Interviewer: The target is a chaperone DnaJ C-terminal domain-containing protein from Pentapetalae.

Target sequence: MPGTIMVSVLEFMDLPLSSSTFIRASLGKIEYQVNDKGNLSFPLTSLRDDLIFQILDSEGNEISHTGVQIKLILEKGVLEDNFPLGGGHLRLKLQFILSDEERDRIRSLRQSALKKKHDELLSSSRE

Starting minibinder: SEDEDLDFEIEEKDGKTEITVTINGNTITFTFDDKTKKLTSIDASSNDESAIITAYAFVKSLL

Predicted starting complex, target first:
């Protein structure tokens, strides 16, 4: 398993929340209802999916949504920011956590690939 | 060999950087905007998400 997207819900700011509205967090087929501040974990299964937060009414109609590209989370490593939603904001901390196995594999691949590229350059320069 | 046999090429042109990784029979091209440093596209020969994530982490280790 390559890793997970860890989502920390830090703060709700000026959101139109009531007993008849709720927040849903989703990535691919995994969904959570967000009732309070806390941590959510999503397995990373696709780089093409977006992390989506929605405000829904009691009938399930979407009032508002915001999306975060998984690619951006990977690029930043750790992203903490305010995300607009429903005329207010969510404060989120987002991070991708590589598995230890994948981290070790990448280290080995980098060493091997760089050595191979270095050897290719030395061979070419002797022409 | 399979997991340990990775090749890459880098091409810079027209304000973009394309890094093409070949790993385990997968060819994945990552395109970055040179000004913003943002990833703008991923073009993969397959839907092997594990290979794509490994290639991405490898590319980030170069930058």
């Amino acid at each position: 398993m390559p890793g997970t997207i860890m989502v920390s819900v830090l703060e709700f700011m000026d959101l139109p929340l009531s007993s008849s509205t709720f927040i849903r967090a989703s990535l691919g087929k995994i969904e959570y209802q967000v009732n309070d501040k806390g941590n959510l974990s999503f397995p990373l299964t696709s780089l093409r999916d977006d992390l989506i937060f929605q405000i829904l009414d009691s009938e399930g109609n979407e009032i508002s949504h915001t999306g975060v590209q998984i690619k951006l989370i990977l690029e930043k490593g750790v992203l903490e920011d305010n995300f607009p939603l429903g005329g207010g904001h969510l404060r989120l901390k987002l991070q991708f956590i590589l598995s230890d196995e994948e981290r070790d594999r990448i280290r080995s691949l980098r060493q091997s690939a760089l050595k191979k590229k270095h050897d290719e350059l030395l061979s070419s320069s002797r022409e | 060999s399979e997991d340990e046999d990775l090749d890459f090429e880098i091409e810079e042109k027209d304000g973009k950087t394309e890094i093409t990784v070949t790993i385990n029979g997968n060819t994945i091209t990552f395109t970055f905007d040179d000004k913003t440093k943002k990833l703008t596209s991923i073009d993969a020969s397959s839907n092997d998400e594990s290979a794509i994530i490994t290639a991405y982490a490898f590319v980030k280790s170069l930058l």

Designer: Every structure and binding outcome here is computed, not measured.

Interviewer: The first candidate swaps binder residue E to P at position 49. What happens?

Designer: E49, in the binder's helix, rests against target S46 and hydrogen-bonds to the backbone of L47. The candidate is predicted to bind more weakly, so the starting design remains the baseline. Proline touches T45 and S46 but lacks that hydrogen bond, which may explain the loss.

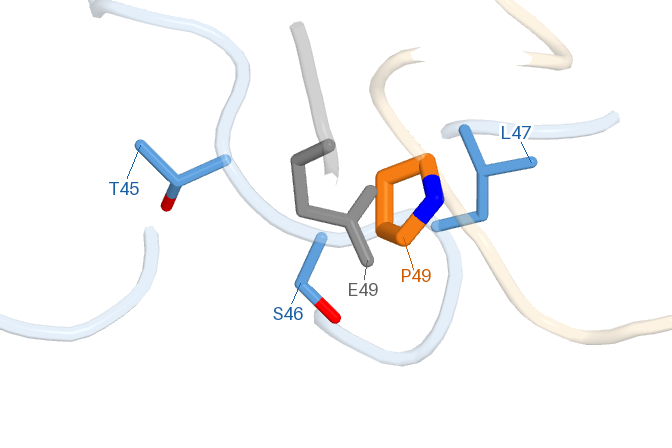
E to P at position 49 beside target T45, S46 and L47, with the old side chain gray, the new one orange and target residues blue. Only one of the repeated predictions is pictured each time, with dashes for its possible hydrogen bonds; the text counts only contacts that most of the models share.

Interviewer: What about E to F at position 4 with D to A at position 7?

Designer: E4, in a loop, grazes target L109. D7, in the first strand, forms a salt bridge with K116 and lies near the like-charged E120. Predicted binding is far weaker, and no reliable pose emerges. Removing negative charge beside a basic helix may hurt, but the swaps' effects cannot be separated.

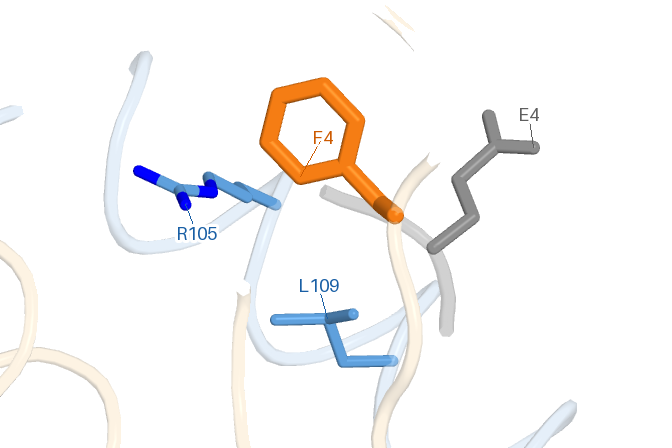
E to F at position 4, overlaid on the baseline pose near target R105 and L109.

Interviewer: And E to K at position 4, alone?

Designer: Again the glutamate only brushes L109. This candidate is predicted to bind much more weakly, with its placement uncertain. So slight a contact cannot explain that, though lysine may be repelled by the target helix's arginines and lysines.

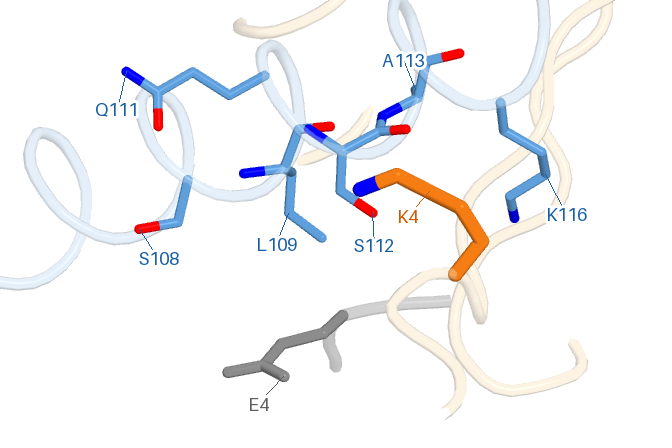
E to K at position 4, overlaid on the baseline pose near target L109, S112 and K116.

Interviewer: How about F to G at position 8 with A to Q at position 44?

Designer: F8, in the first strand, lies against target A113, L114 and K117, with a backbone hydrogen bond to K117. A44, in a loop, has no lasting contact. The pair is predicted to bind far more weakly, without a dependable pose. Glycine removes the ring and may loosen the strand, although the other swap could contribute.

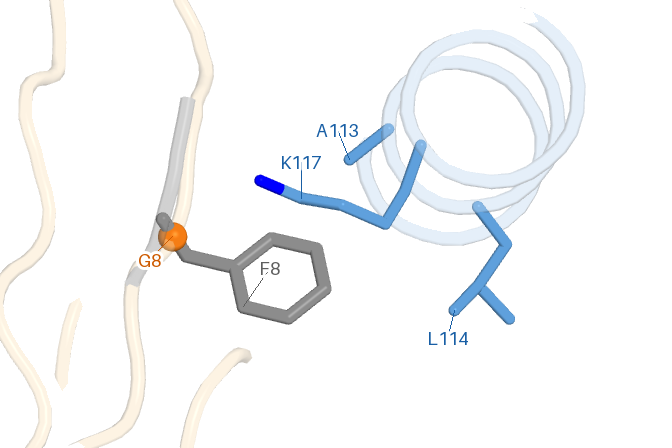
F to G at position 8, overlaid on the baseline pose beside target A113, L114 and K117.

Interviewer: Next come I to E at position 42 and S to T at position 61.

Designer: I42, in a loop, skims target L47 and K71, while S61, in the helix, makes a backbone hydrogen bond to R110. This candidate is predicted to bind more tightly and becomes the baseline. T61 keeps that bond and adds side-chain hydrogen bonding and packing with R110. E42 makes no steady contact, but neighboring S41 now hydrogen-bonds to target K71 and E75. Either swap could be responsible.

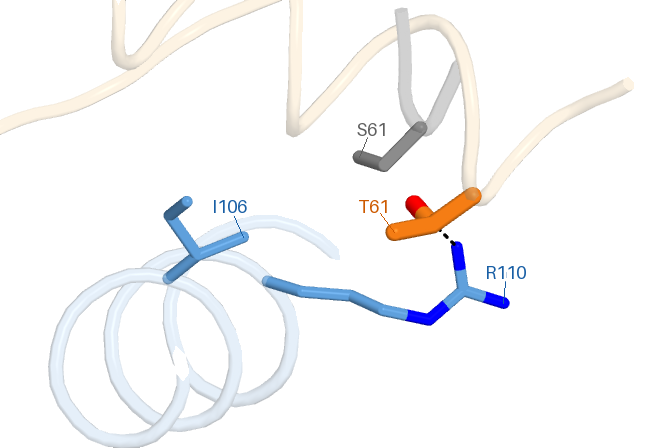
S to T at position 61 beside target I106 and R110.

Interviewer: What does E to R at position 49 do?

Designer: In this baseline, E49 packs against and hydrogen-bonds to target S46 and L47, and pairs with R48. With arginine, the design is predicted to bind more weakly. Only packing against S46 survives. Like proline, arginine seems unable to replace the acid as a hydrogen-bond acceptor, and it also brings positive charge toward R48.

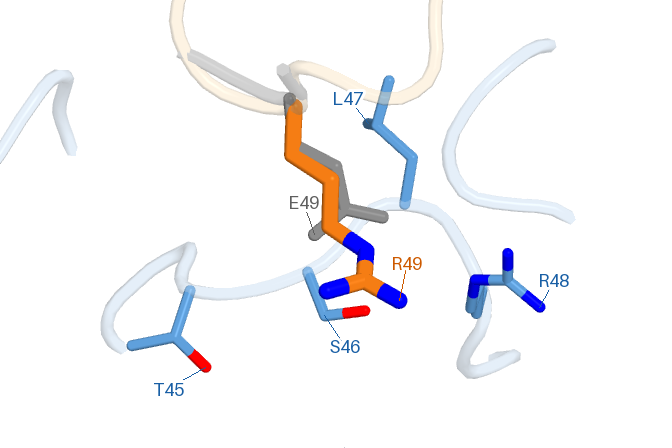
E to R at position 49 beside target S46, L47 and R48.

Interviewer: And E to N at position 9?

Designer: E9, in the first strand, forms a salt bridge with target K117. Predicted binding is about the same, and the baseline stands. Asparagine hardly reaches K117, so the bridge appears dispensable, perhaps because water competes for both charges.

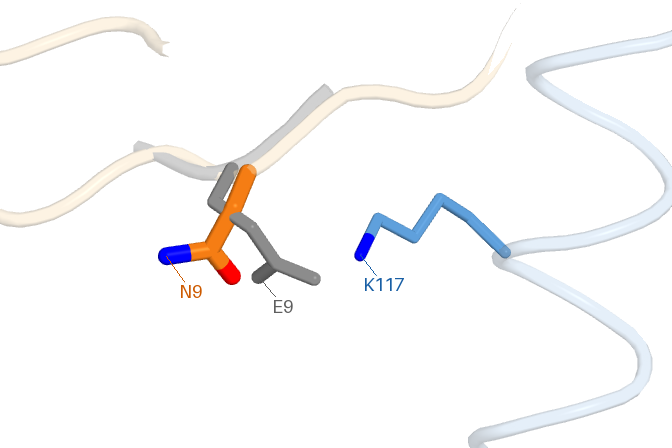
E to N at position 9 beside target K117.

Interviewer: What about L to W at position 62?

Designer: L62, late in the helix, makes only glancing contact with target R110. The candidate is predicted to bind more weakly. Tryptophan does settle against R110 and L114, so the contacts don't explain the result.

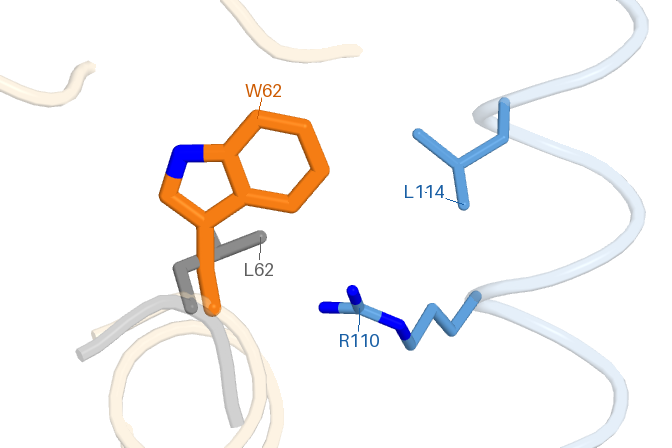
L to W at position 62 beside target R110 and L114.

Interviewer: How does S to R at position 50 fare?

Designer: S50, in the helix, just grazes target R105. The arginine version is predicted to bind more tightly and is the new baseline. R50 forms a salt bridge with E102 and lies along R105. Its reach and charge pairing apparently outweigh repulsion from R105, along with the loss of the binder's E49 bridge to R48 and T54 hydrogen bond to E102.

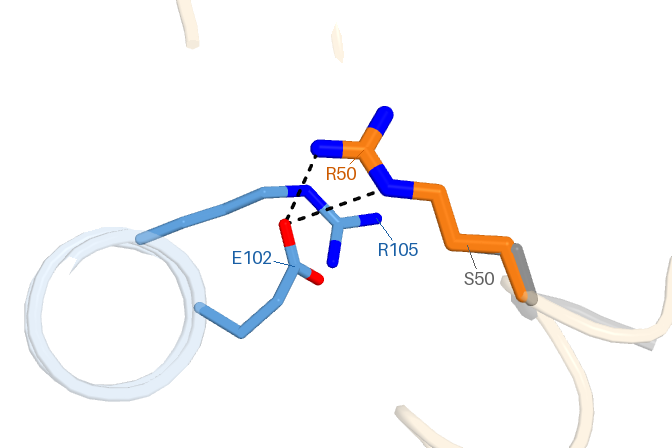
S to R at position 50 beside target E102 and R105.

Interviewer: Then E to I at position 4 with I to M at position 23?

Designer: E4 now packs against target R105 and forms a salt bridge with it. I23, in the second strand, brushes R105 and L109. Together the swaps are predicted to weaken binding. I4 touches R105 and L109 but cannot pair charges, and M23 has no steady contact. Neither swap is isolated, but every replacement at position 4 is consistent with a preference for an acid.

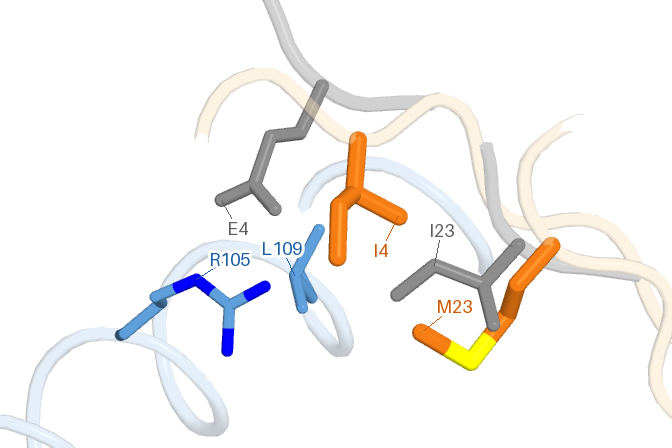
E to I at position 4 and I to M at position 23, near target R105 and L109.

Interviewer: What happens with A to L at position 57?

Designer: A57, in the helix, nestles against target L98 and I106. Binding is predicted to be essentially unchanged, so alanine stays. Leucine keeps I106 but loses L98. Elsewhere, binder S41 loses its hydrogen bonds while E49, R50 and I53 gain contacts, suggesting a shift whose gains and losses cancel.

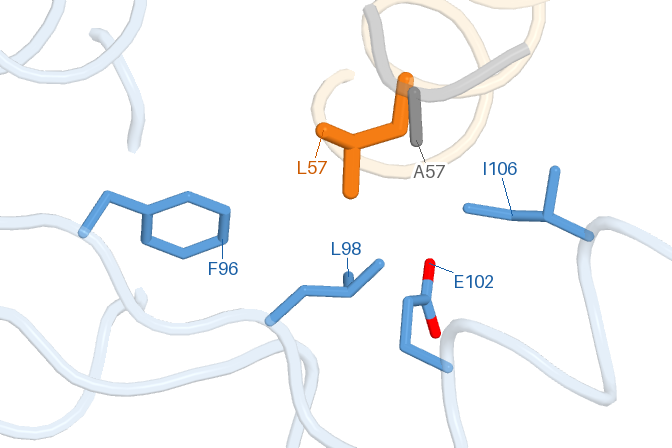
A to L at position 57 beside target F96, L98, E102 and I106.

Interviewer: And R to V at position 50 with A to V at position 57?

Designer: R50 pairs with target E102 and leans on R105, while A57 contacts L98 and I106. This combination is predicted to bind more weakly. V57 keeps both partners, but V50 scarcely reaches E102 or R105. The missing salt bridge is a plausible cause, though valine at 57 could share the blame.

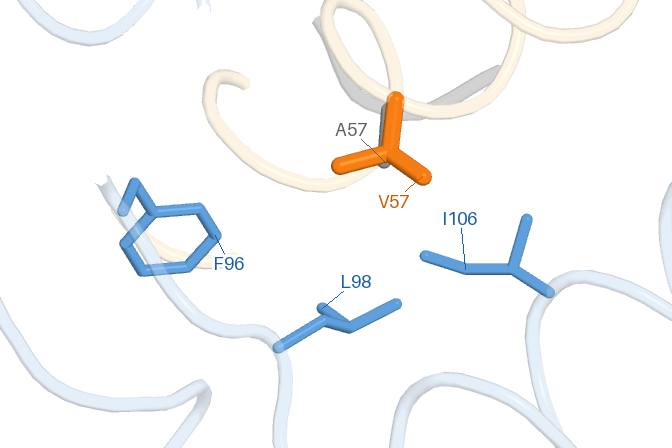
A to V at position 57 beside target F96, L98 and I106.

Interviewer: What about L to F at position 6?

Designer: L6, in the first strand, sits against target L109 and makes a backbone hydrogen bond to K116. Weaker binding is predicted. Phenylalanine touches L109 and A113, but the backbone bond disappears, as do the salt bridges from binder D5 and D7 to K116. D7 turns to K117 instead. The larger ring probably nudges the strand out of place.

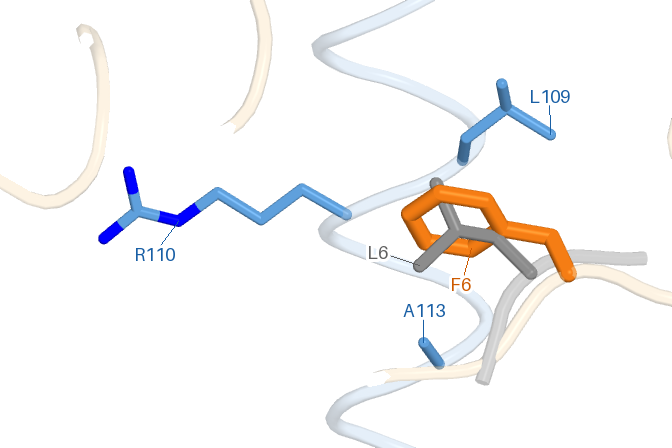
L to F at position 6 beside target L109, R110 and A113.

Interviewer: Now R to N at position 50 with Y to F at position 56.

Designer: R50 has its bridge to target E102 and its packing against R105. Y56, also in the helix, rests on L74 and E75. The candidate is predicted to bind more weakly. F56 preserves that packing, whereas N50 only skims P2 and E102. This again suggests that position 50 benefits from length and positive charge, although the lost tyrosine hydroxyl may matter too.

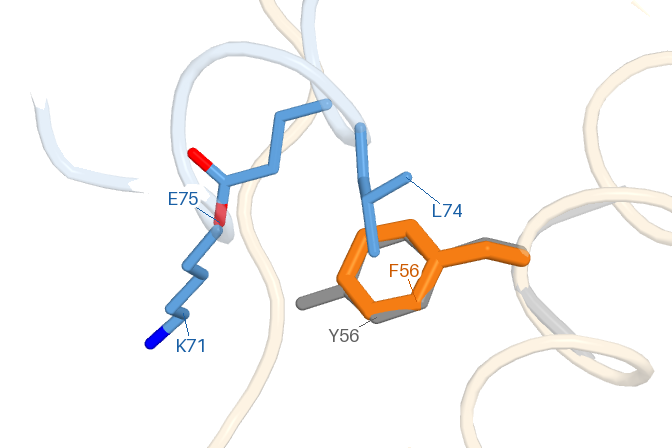
Y to F at position 56 beside target K71, L74 and E75.

Interviewer: And K to R at position 38?

Designer: K38, in the fourth strand, has no persistent target contact. The prediction shows no real change in binding, and lysine is kept. Arginine finds no steady partner either, as might be expected for a similar residue outside the interface.

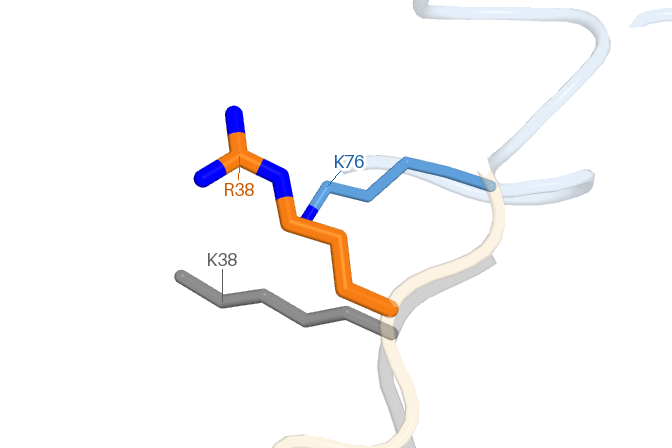
K to R at position 38 near target K76.

Interviewer: What comes of F to W at position 8 with S to V at position 41?

Designer: F8 packs against target A113, L114 and K117, its backbone bonded to K117. S41, in the fourth strand, hydrogen-bonds to K71 and E75. The pair is predicted to bind far more weakly. W8 keeps the packing but loses the backbone bond, and binder L6, D7 and E9 lose their original links to K116 or K117. V41 has no hydroxyl and no steady contact. Despite some new contacts nearby, both patches seem disturbed, so neither swap can be singled out.

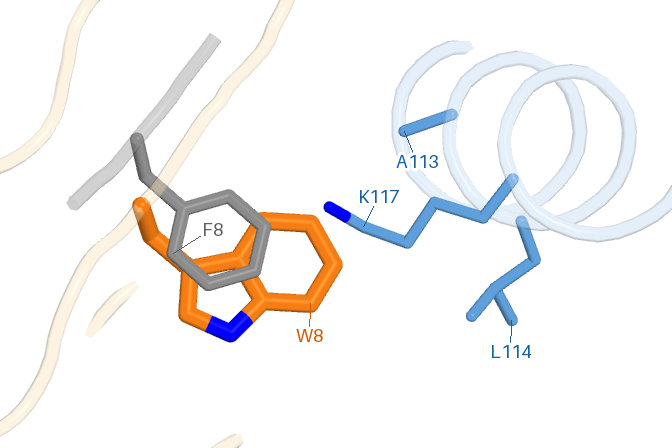
F to W at position 8 beside target A113, L114 and K117.

Interviewer: How about K to Q at position 60?

Designer: K60, in the helix, hydrogen-bonds to the backbone of target E75. The candidate is predicted to bind about as tightly as the baseline, which stays. Glutamine bonds to the backbones of L74 and E75, suggesting that a hydrogen-bond donor suffices without the charge.

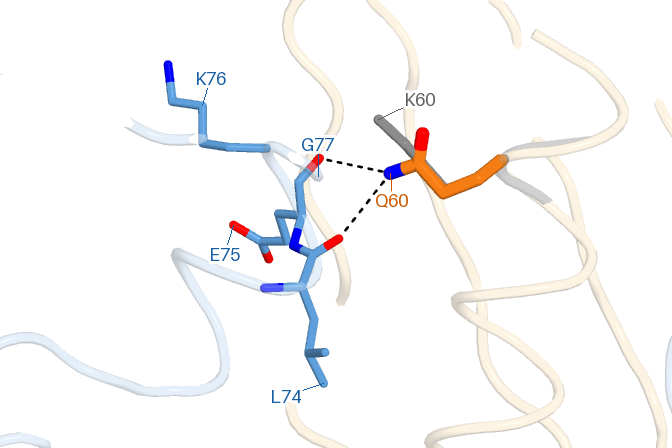
K to Q at position 60 beside target L74, E75, K76 and G77.

Interviewer: Which design is best overall?

Designer: The one carrying I to E at position 42, S to R at position 50 and S to T at position 61. It is predicted to bind far more tightly than the starting design, with a confidently modelled interface.

Final sequence: SEDEDLDFEIEEKDGKTEITVTINGNTITFTFDDKTKKLTSEDASSNDERAIITAYAFVKTLL

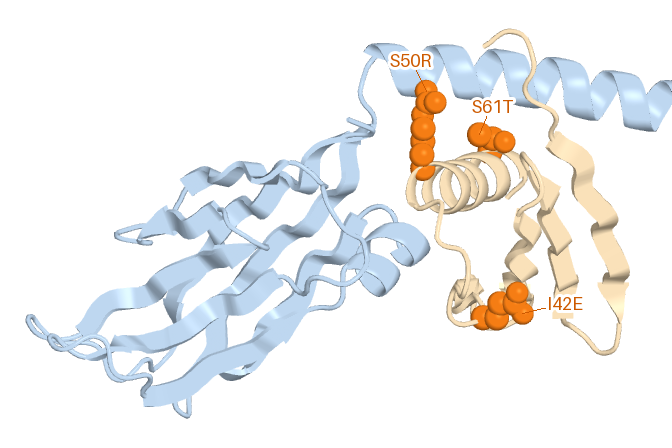
The final complex, with the target pale blue, the binder pale orange and side chains that differ from the start as orange spheres.

Interviewer: What does this target want from a binder?

Designer: The predictions favor a helix with a nonpolar face and polar edges. Binder I52 and I53 cover target L47, with I53 also reaching P2, L44 and F96. Y56 rests on L74, and A57 meets L98 and I106, where leucine adds nothing. Around them, the predictions favor an acid at 49 for the S46 to R48 loop, arginine at 50 for E102, and a hydrogen-bond donor at 60. Threonine at 61 against R110 and serine at 41 beside E75 also appear useful, though neither is tested alone.

Along the target's basic helix, the favored binder segment is acidic, with E4 facing R105 and D5 and D7 facing K116, while the charge at 9 is optional. L6 and F8 supply packing and backbone hydrogen bonds. The predictions argue against positive charge at 4 or 49, proline at 49, larger rings at 6 or 62 and, less certainly, glycine or tryptophan at 8 and short neutral side chains at 50.